Engineer: The target is the quorum-sensing-regulated virulence factor from Pseudomonas.

Target sequence: MLRLTVPSIALLLALPFSVQAASLKDFELNKMLKDVAQKSNETLPREINEHILEVAYTVEDNQLIDHLSVQSDYAQSMRDNPKVVYLQMGASVCRNVNYRKLMAQGAIMRYEFTENKSNRPVASVRFVESDCPKEPPAKKK

Starting nanobody, numbered sequentially along the chain: QVQLVESGGGLVQAGGSLRLSCAASGSIKNTDRMGWYRQAPGKQRELVAAIFYNDLLVYADSVKGRFTLSRDNAKNTVYLQMNSLKPEDTAVYYCNVKKGENYWGQGTQVTVSS

Modelled complex:
């Protein structure tokens, strides 16, 4: 059974920066994301749970890319259930205040899951602000 | 404490290649992370390439396909083969080992001229 949650970037915390527009210019956003990645990488790698190790952040344009390593026995469950991976990761991303702030500025949250030892891909998902509901979905009314 | 000695930096023309080496004082087995960061003047230090204890490899997208990280556990050494170098690769390259604590080399200058 898959239970996926996004790693917290709360270690980045609400950095005091001026939010002067709904979106930063691509260059300024890229620079901010590189700072986030640098700071996050200082404390990585870390275990997210017994199946998943968060290993590194990188940046490509306005994508903040979280690289995650998955134990081999869990990787097959993720490969077999790509829609569950997308939905669970999306729900977790959309509930995270810091990720929502970044996406509101134009960032793309990208998650790359790779099988440990083999380096074989397992899953790749990405999210932008428009993928999230305006309120956390508990249920449809 | 782990001591790290980098070598292989220098001046190279765009399109050229360099191979960086980082020799560690002691075993690099059971390290959390081992790899290379770089810092250009006035910019933040950024991850270039790293290998993790579970043999996972991560590359910055800007170097993927051009740079190759490898290691030789018997020699306690990690290597960065840098091909198709660009002026944007100009930076001081630092070897990094995380074994509980982070350890850094003093850095080696790579300069890519156009």

Analyst: All structures and binding effects here are computed, not measured.

Engineer: What happens when the first step combines R33I in the binder's CDR1 with N54K and V58S in CDR2?

Analyst: They are predicted to destabilize the complex greatly, leaving no reliable pose. In the starting design, our template, Arg33 hydrogen-bonds to the target's Asn41 and Leu44 backbone, Asn54 bonds to target Ser69, and Val58 rests against target Ala56 and His67. Isoleucine cannot make arginine's side-chain bonds, but the mutations' effects are inseparable.

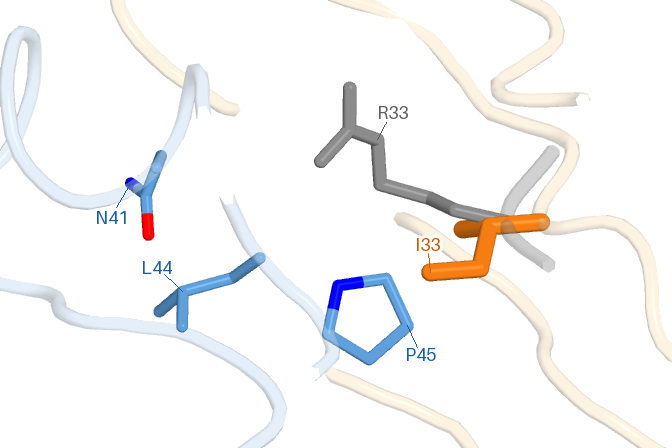
R33I overlaid on the template's pose near target Asn41, Leu44 and Pro45, with the old side chain gray, the new orange and target residues blue. Dashes in these pictures mark polar contacts in a single prediction; the text counts only contacts that most of the models share.

Engineer: What about F52Y in CDR2?

Analyst: Predicted stability is essentially unchanged. Tyrosine keeps phenylalanine's packing against target Pro45 and Val55 and adds a hydrogen bond to the target's Asn41 backbone. However, the pose shifts and binder Leu56 loses contacts, perhaps offsetting the gain. The template stays.

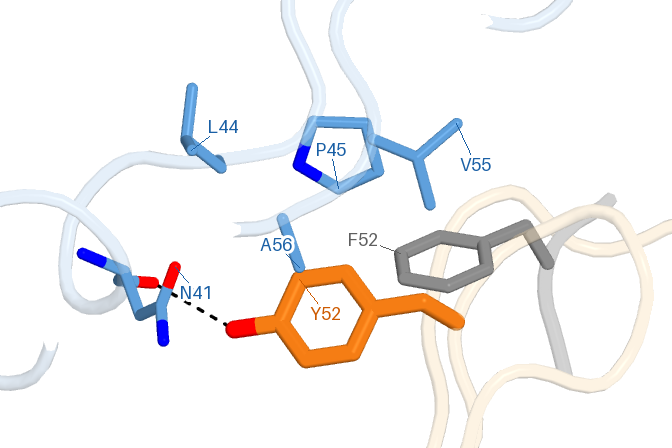
F52Y with target Asn41, Pro45 and Val55.

Engineer: And L56N, in the same loop?

Analyst: This is predicted to stabilize the complex greatly, and it becomes the template. Leucine lies against target Val55, Ser69 and Thr114, whereas asparagine hydrogen-bonds to Ser69, Thr114 and Asn119. A small amide probably satisfies polar groups that leucine merely covers.

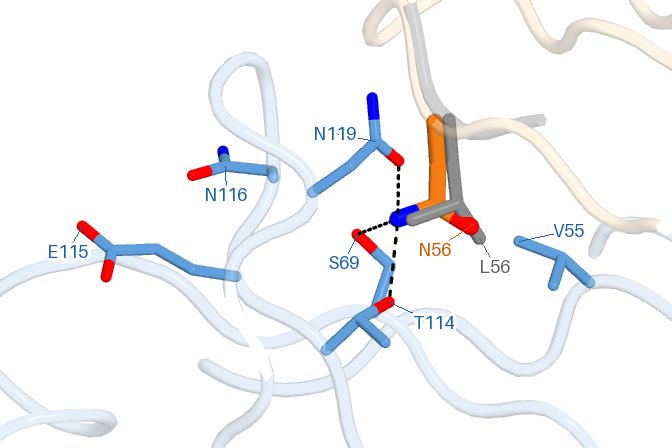
L56N with target Ser69, Thr114 and Asn119.

Engineer: How does F52T fare on that template?

Analyst: It is predicted to stabilize the complex and is carried forward. Threonine still touches target Pro45 and Val55, and binder Val58 now reaches that valine too, although binder Tyr53 and Asn54 lose contacts. The smaller side chain may let the loop settle more comfortably.

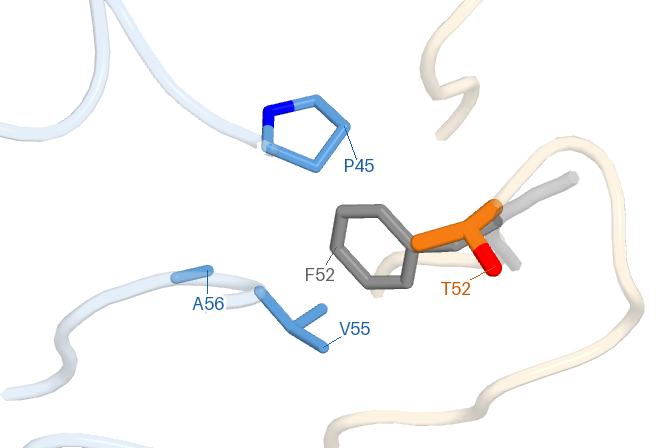
F52T with target Pro45 and Val55.

Engineer: What does N102D do in CDR3?

Analyst: It is predicted to destabilize the complex severely, with no dependable pose, so it is dropped. Asn102 only grazes target Glu42, but aspartate would put a negative charge beside that acid. Repulsion is a plausible cause.

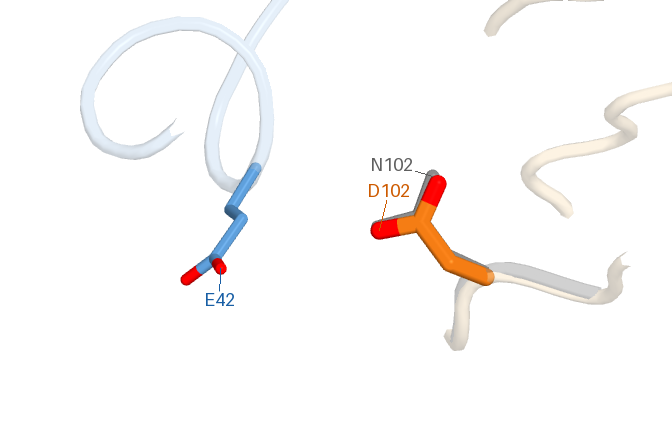
N102D overlaid on the template's pose near target Glu42.

Engineer: Suppose N102E comes with N54H and V58L in CDR2?

Analyst: Large destabilization is predicted, and the pose is unresolved. In the template, Asn54 hydrogen-bonds to target Asn116, and Val58 sits against target Val55 and His67. Bulkier replacements might crowd them, while glutamate again brings an acid near target Glu42. No mutation can be singled out, and none is kept.

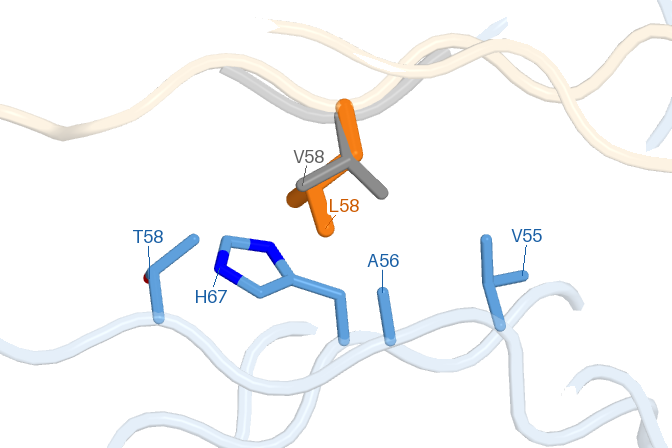
V58L overlaid on the template's pose near target Val55 and His67.

Engineer: And N54T, D55L and N102K, across CDR2 and CDR3?

Analyst: Together they are predicted to destabilize the complex sharply, so the template stands. Thr54 trades the bond to target Asn116 for a backbone bond to Lys117. Leu55 retains its backbone bond to target Asn119, and Lys102 hardly reaches target Glu42 despite the opposite charge. Binder Leu47 and Lys98 lose some packing, but these contacts do not clearly explain so large an effect.

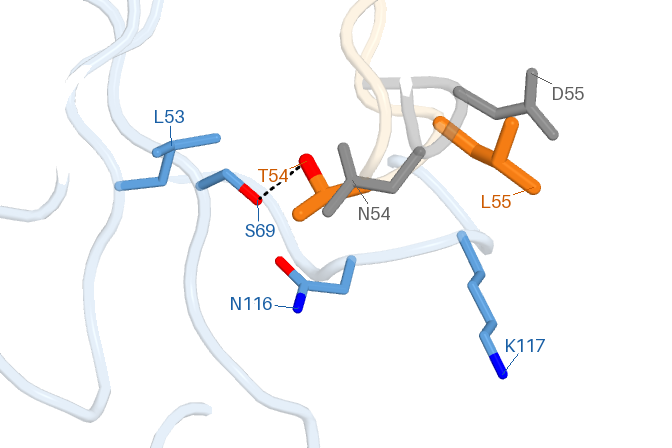
N54T and D55L with target Ser69, Asn116 and Lys117.

Engineer: What about T52S, D55G and L57I, all in CDR2?

Analyst: The prediction is little change, and they are not adopted. Ser52 keeps target Val55 but loses Pro45, while binder Tyr53 gains contacts with target Pro45, Glu47 and Leu53. Gly55 and Ile57 still bond to target Asn119 through their backbones, which may explain the tolerance.

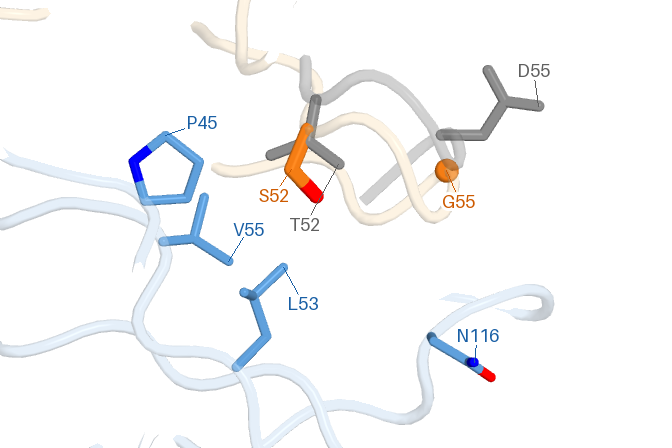
T52S and D55G with target Pro45, Val55 and Asn116.

Engineer: Does K29A in CDR1 matter?

Analyst: Predicted stability stays level, as does the template. Neither lysine nor alanine makes lasting contact with the target here.

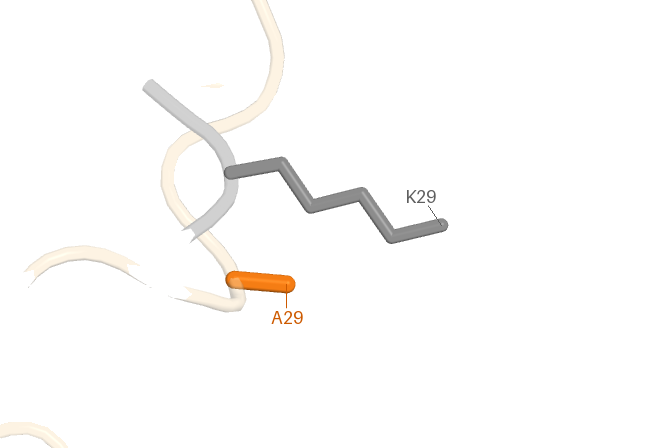
K29A, with no target residue close enough to draw.

Engineer: What follows from T52L, N56L and V58I in CDR2?

Analyst: They are predicted to destabilize the complex heavily, give no trustworthy pose and are discarded. Leu56 cannot make asparagine's hydrogen bond to target Ser69. The other mutations add bulk around target Val55 and may contribute.

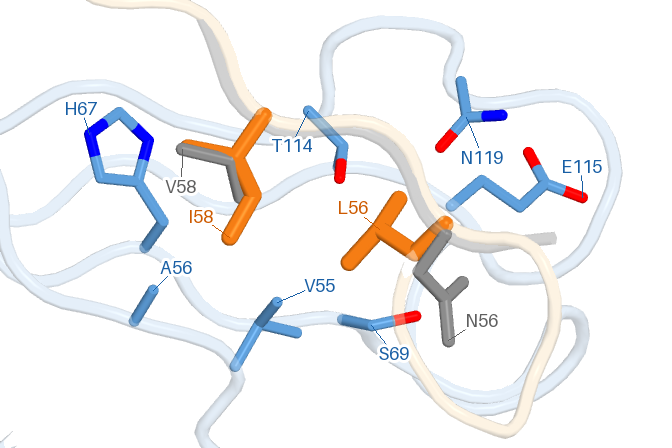
N56L and V58I overlaid on the template's pose near target Val55, His67 and Ser69.

Engineer: How about N102Y in CDR3?

Analyst: It comes out about neutral in the prediction and is not kept. Tyrosine goes beyond asparagine's glancing contact, lying against target Glu42 and bonding to its backbone. Binder Lys98 meanwhile loses target Thr43 and Leu44, possibly cancelling the benefit.

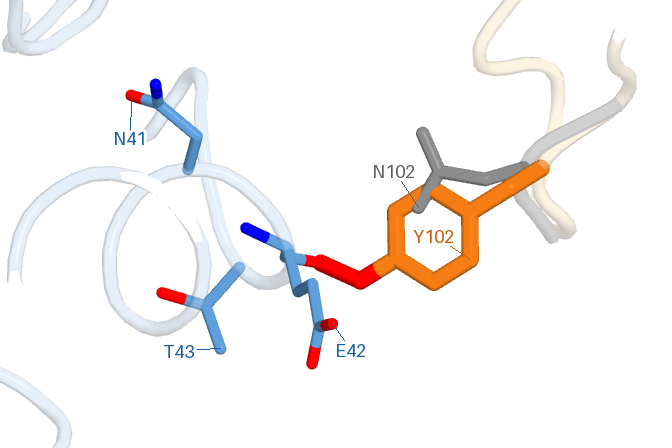
N102Y with target Asn41, Glu42 and Thr43.

Engineer: And T31A and M34V in CDR1, with N54D in CDR2?

Analyst: This step is predicted to stabilize the complex, and all three enter the template. Where Asn54 bonds to target Asn116, aspartate packs against it, hydrogen-bonds to Ser69 and pairs backbones with Lys117. Binder Tyr53 gains a bond to target Glu47. Positions 31 and 34 have no persistent target contact before or after, but could shape the loops, so aspartate cannot take sole credit.

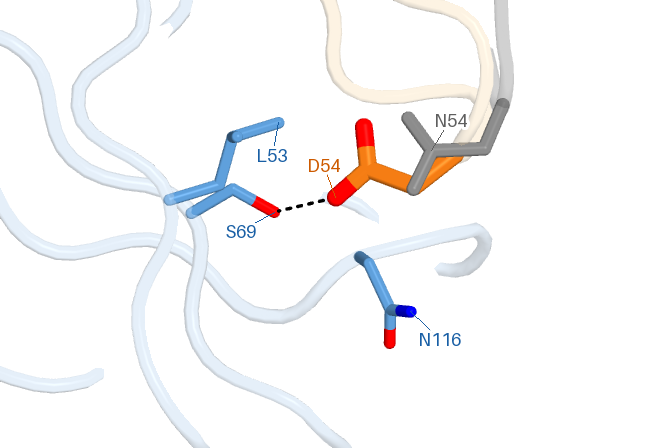
N54D with target Leu53, Ser69 and Asn116.

Engineer: What if N56Q lengthens that CDR2 side chain?

Analyst: It is predicted to destabilize the complex, so asparagine stays. Glutamine keeps the bonds to target Ser69 and Thr114 and adds others to Asn119 and the Asn116 backbone. Yet binder Thr52, Tyr53 and Asp55 lose contacts, suggesting that the extra length displaces the loop.

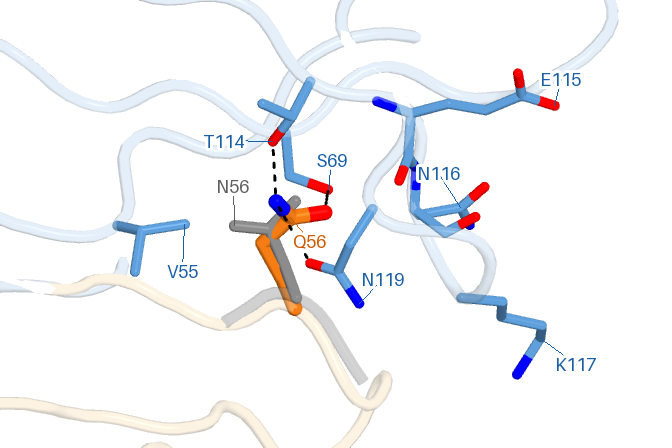
N56Q with target Ser69, Thr114, Asn116 and Asn119.

Engineer: And N56E?

Analyst: Glutamate is predicted to destabilize the complex greatly and is set aside. The bonds to target Ser69 and Thr114 survive, but binder Gln44, Thr52 and Tyr53 lose contacts. Since it is about glutamine's size, the further penalty may come from partly burying a charge.

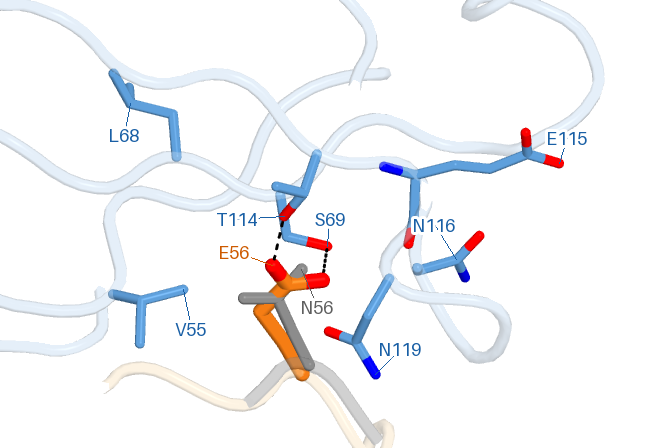
N56E with target Val55, Ser69 and Thr114.

Engineer: What does D55E do next door?

Analyst: No appreciable shift in stability is predicted, and the template holds. Either acid rests against target Lys117 and bonds through its backbone to Lys117 and Asn119, so length seems unimportant. Binder Asp54 does lose its backbone bond to that lysine.

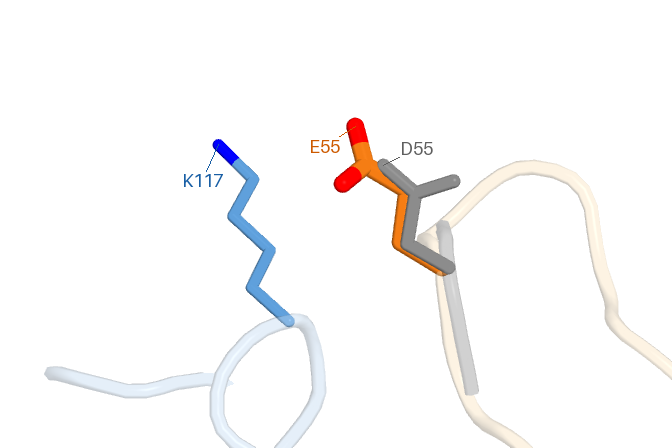
D55E with target Lys117.

Engineer: What about D54N, N56F and L57T in CDR2?

Analyst: They are predicted to destabilize the complex strongly and are not retained. Asn54 still bonds to target Ser69, but Phe56 only packs where asparagine bonds to Ser69 and Thr114. Thr57 loses leucine's hold on target Asn119, and backbone bonds from binder positions 54 and 55 to target Lys117 disappear. The damage may be shared.

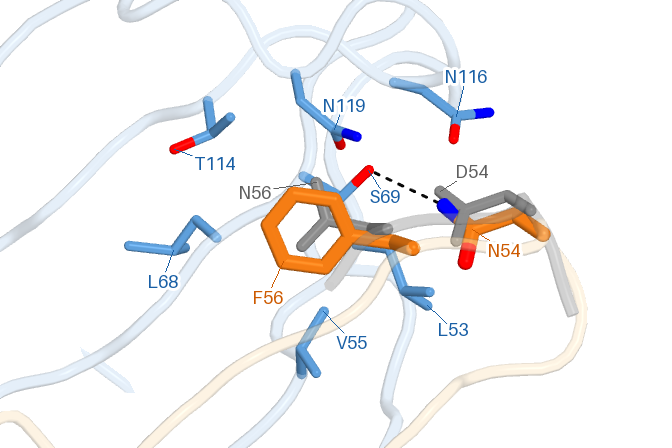
N56F and D54N with target Val55, Ser69, Thr114 and Asn116.

Engineer: And T52L and N56L in CDR2, with K98S in CDR3?

Analyst: The prediction is severe destabilization, without a credible pose, so the template remains. Leu56 again lacks a polar side chain for target Ser69 and Thr114. Leu52 may crowd threonine's place among target Pro45, Leu53 and Val55, and serine may be too short to replace Lys98 against target Thr43 and Leu44. Their separate effects are unknown.

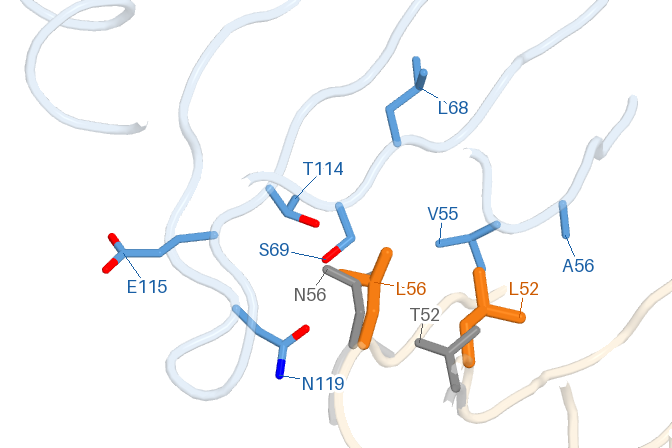
N56L and T52L overlaid on the template's pose near target Val55, Ser69 and Thr114.

Engineer: Which design is best overall?

Analyst: The one carrying T31A, M34V, F52T, N54D and L56N. It is predicted to form a far more stable complex than the start, with a confidently modelled interface.

Its sequence: QVQLVESGGGLVQAGGSLRLSCAASGSIKNADRVGWYRQAPGKQRELVAAITYDDNLVYADSVKGRFTLSRDNAKNTVYLQMNSLKPEDTAVYYCNVKKGENYWGQGTQVTVSS

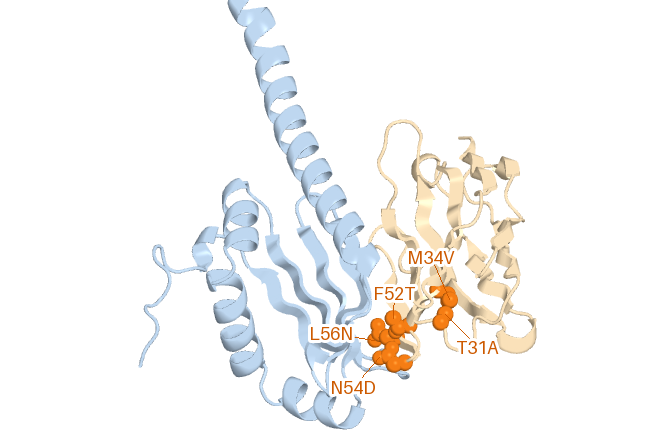
The final complex, with the target pale blue, the binder pale orange and changed side chains as orange spheres.

Engineer: What does this target want from a binder?

Analyst: The predictions favor a compact, polar CDR2. The clearest preference is a short neutral amide at binder position 56, facing target Ser69 and Thr114. Threonine suits position 52 beside target Pro45 and Val55, and aspartate fits position 54 near target Ser69, though it is never tested alone. Positions 55 and 57 bond through their backbones and tolerate some substitutions.

Around these, the modelled interface has binder Arg33 bonding to the target's backbone, Tyr53 bonding to target Glu47, and Val58 and Lys98 supplying packing. Framework Glu46 and Asp61 form salt bridges with target Lys34 and Arg110, respectively.

The predictions argue against longer, negatively charged or hydrophobic side chains at binder position 56, and against an acid at 102 beside target Glu42. They also suggest that an added hydrogen bond offers little when neighboring contacts are lost.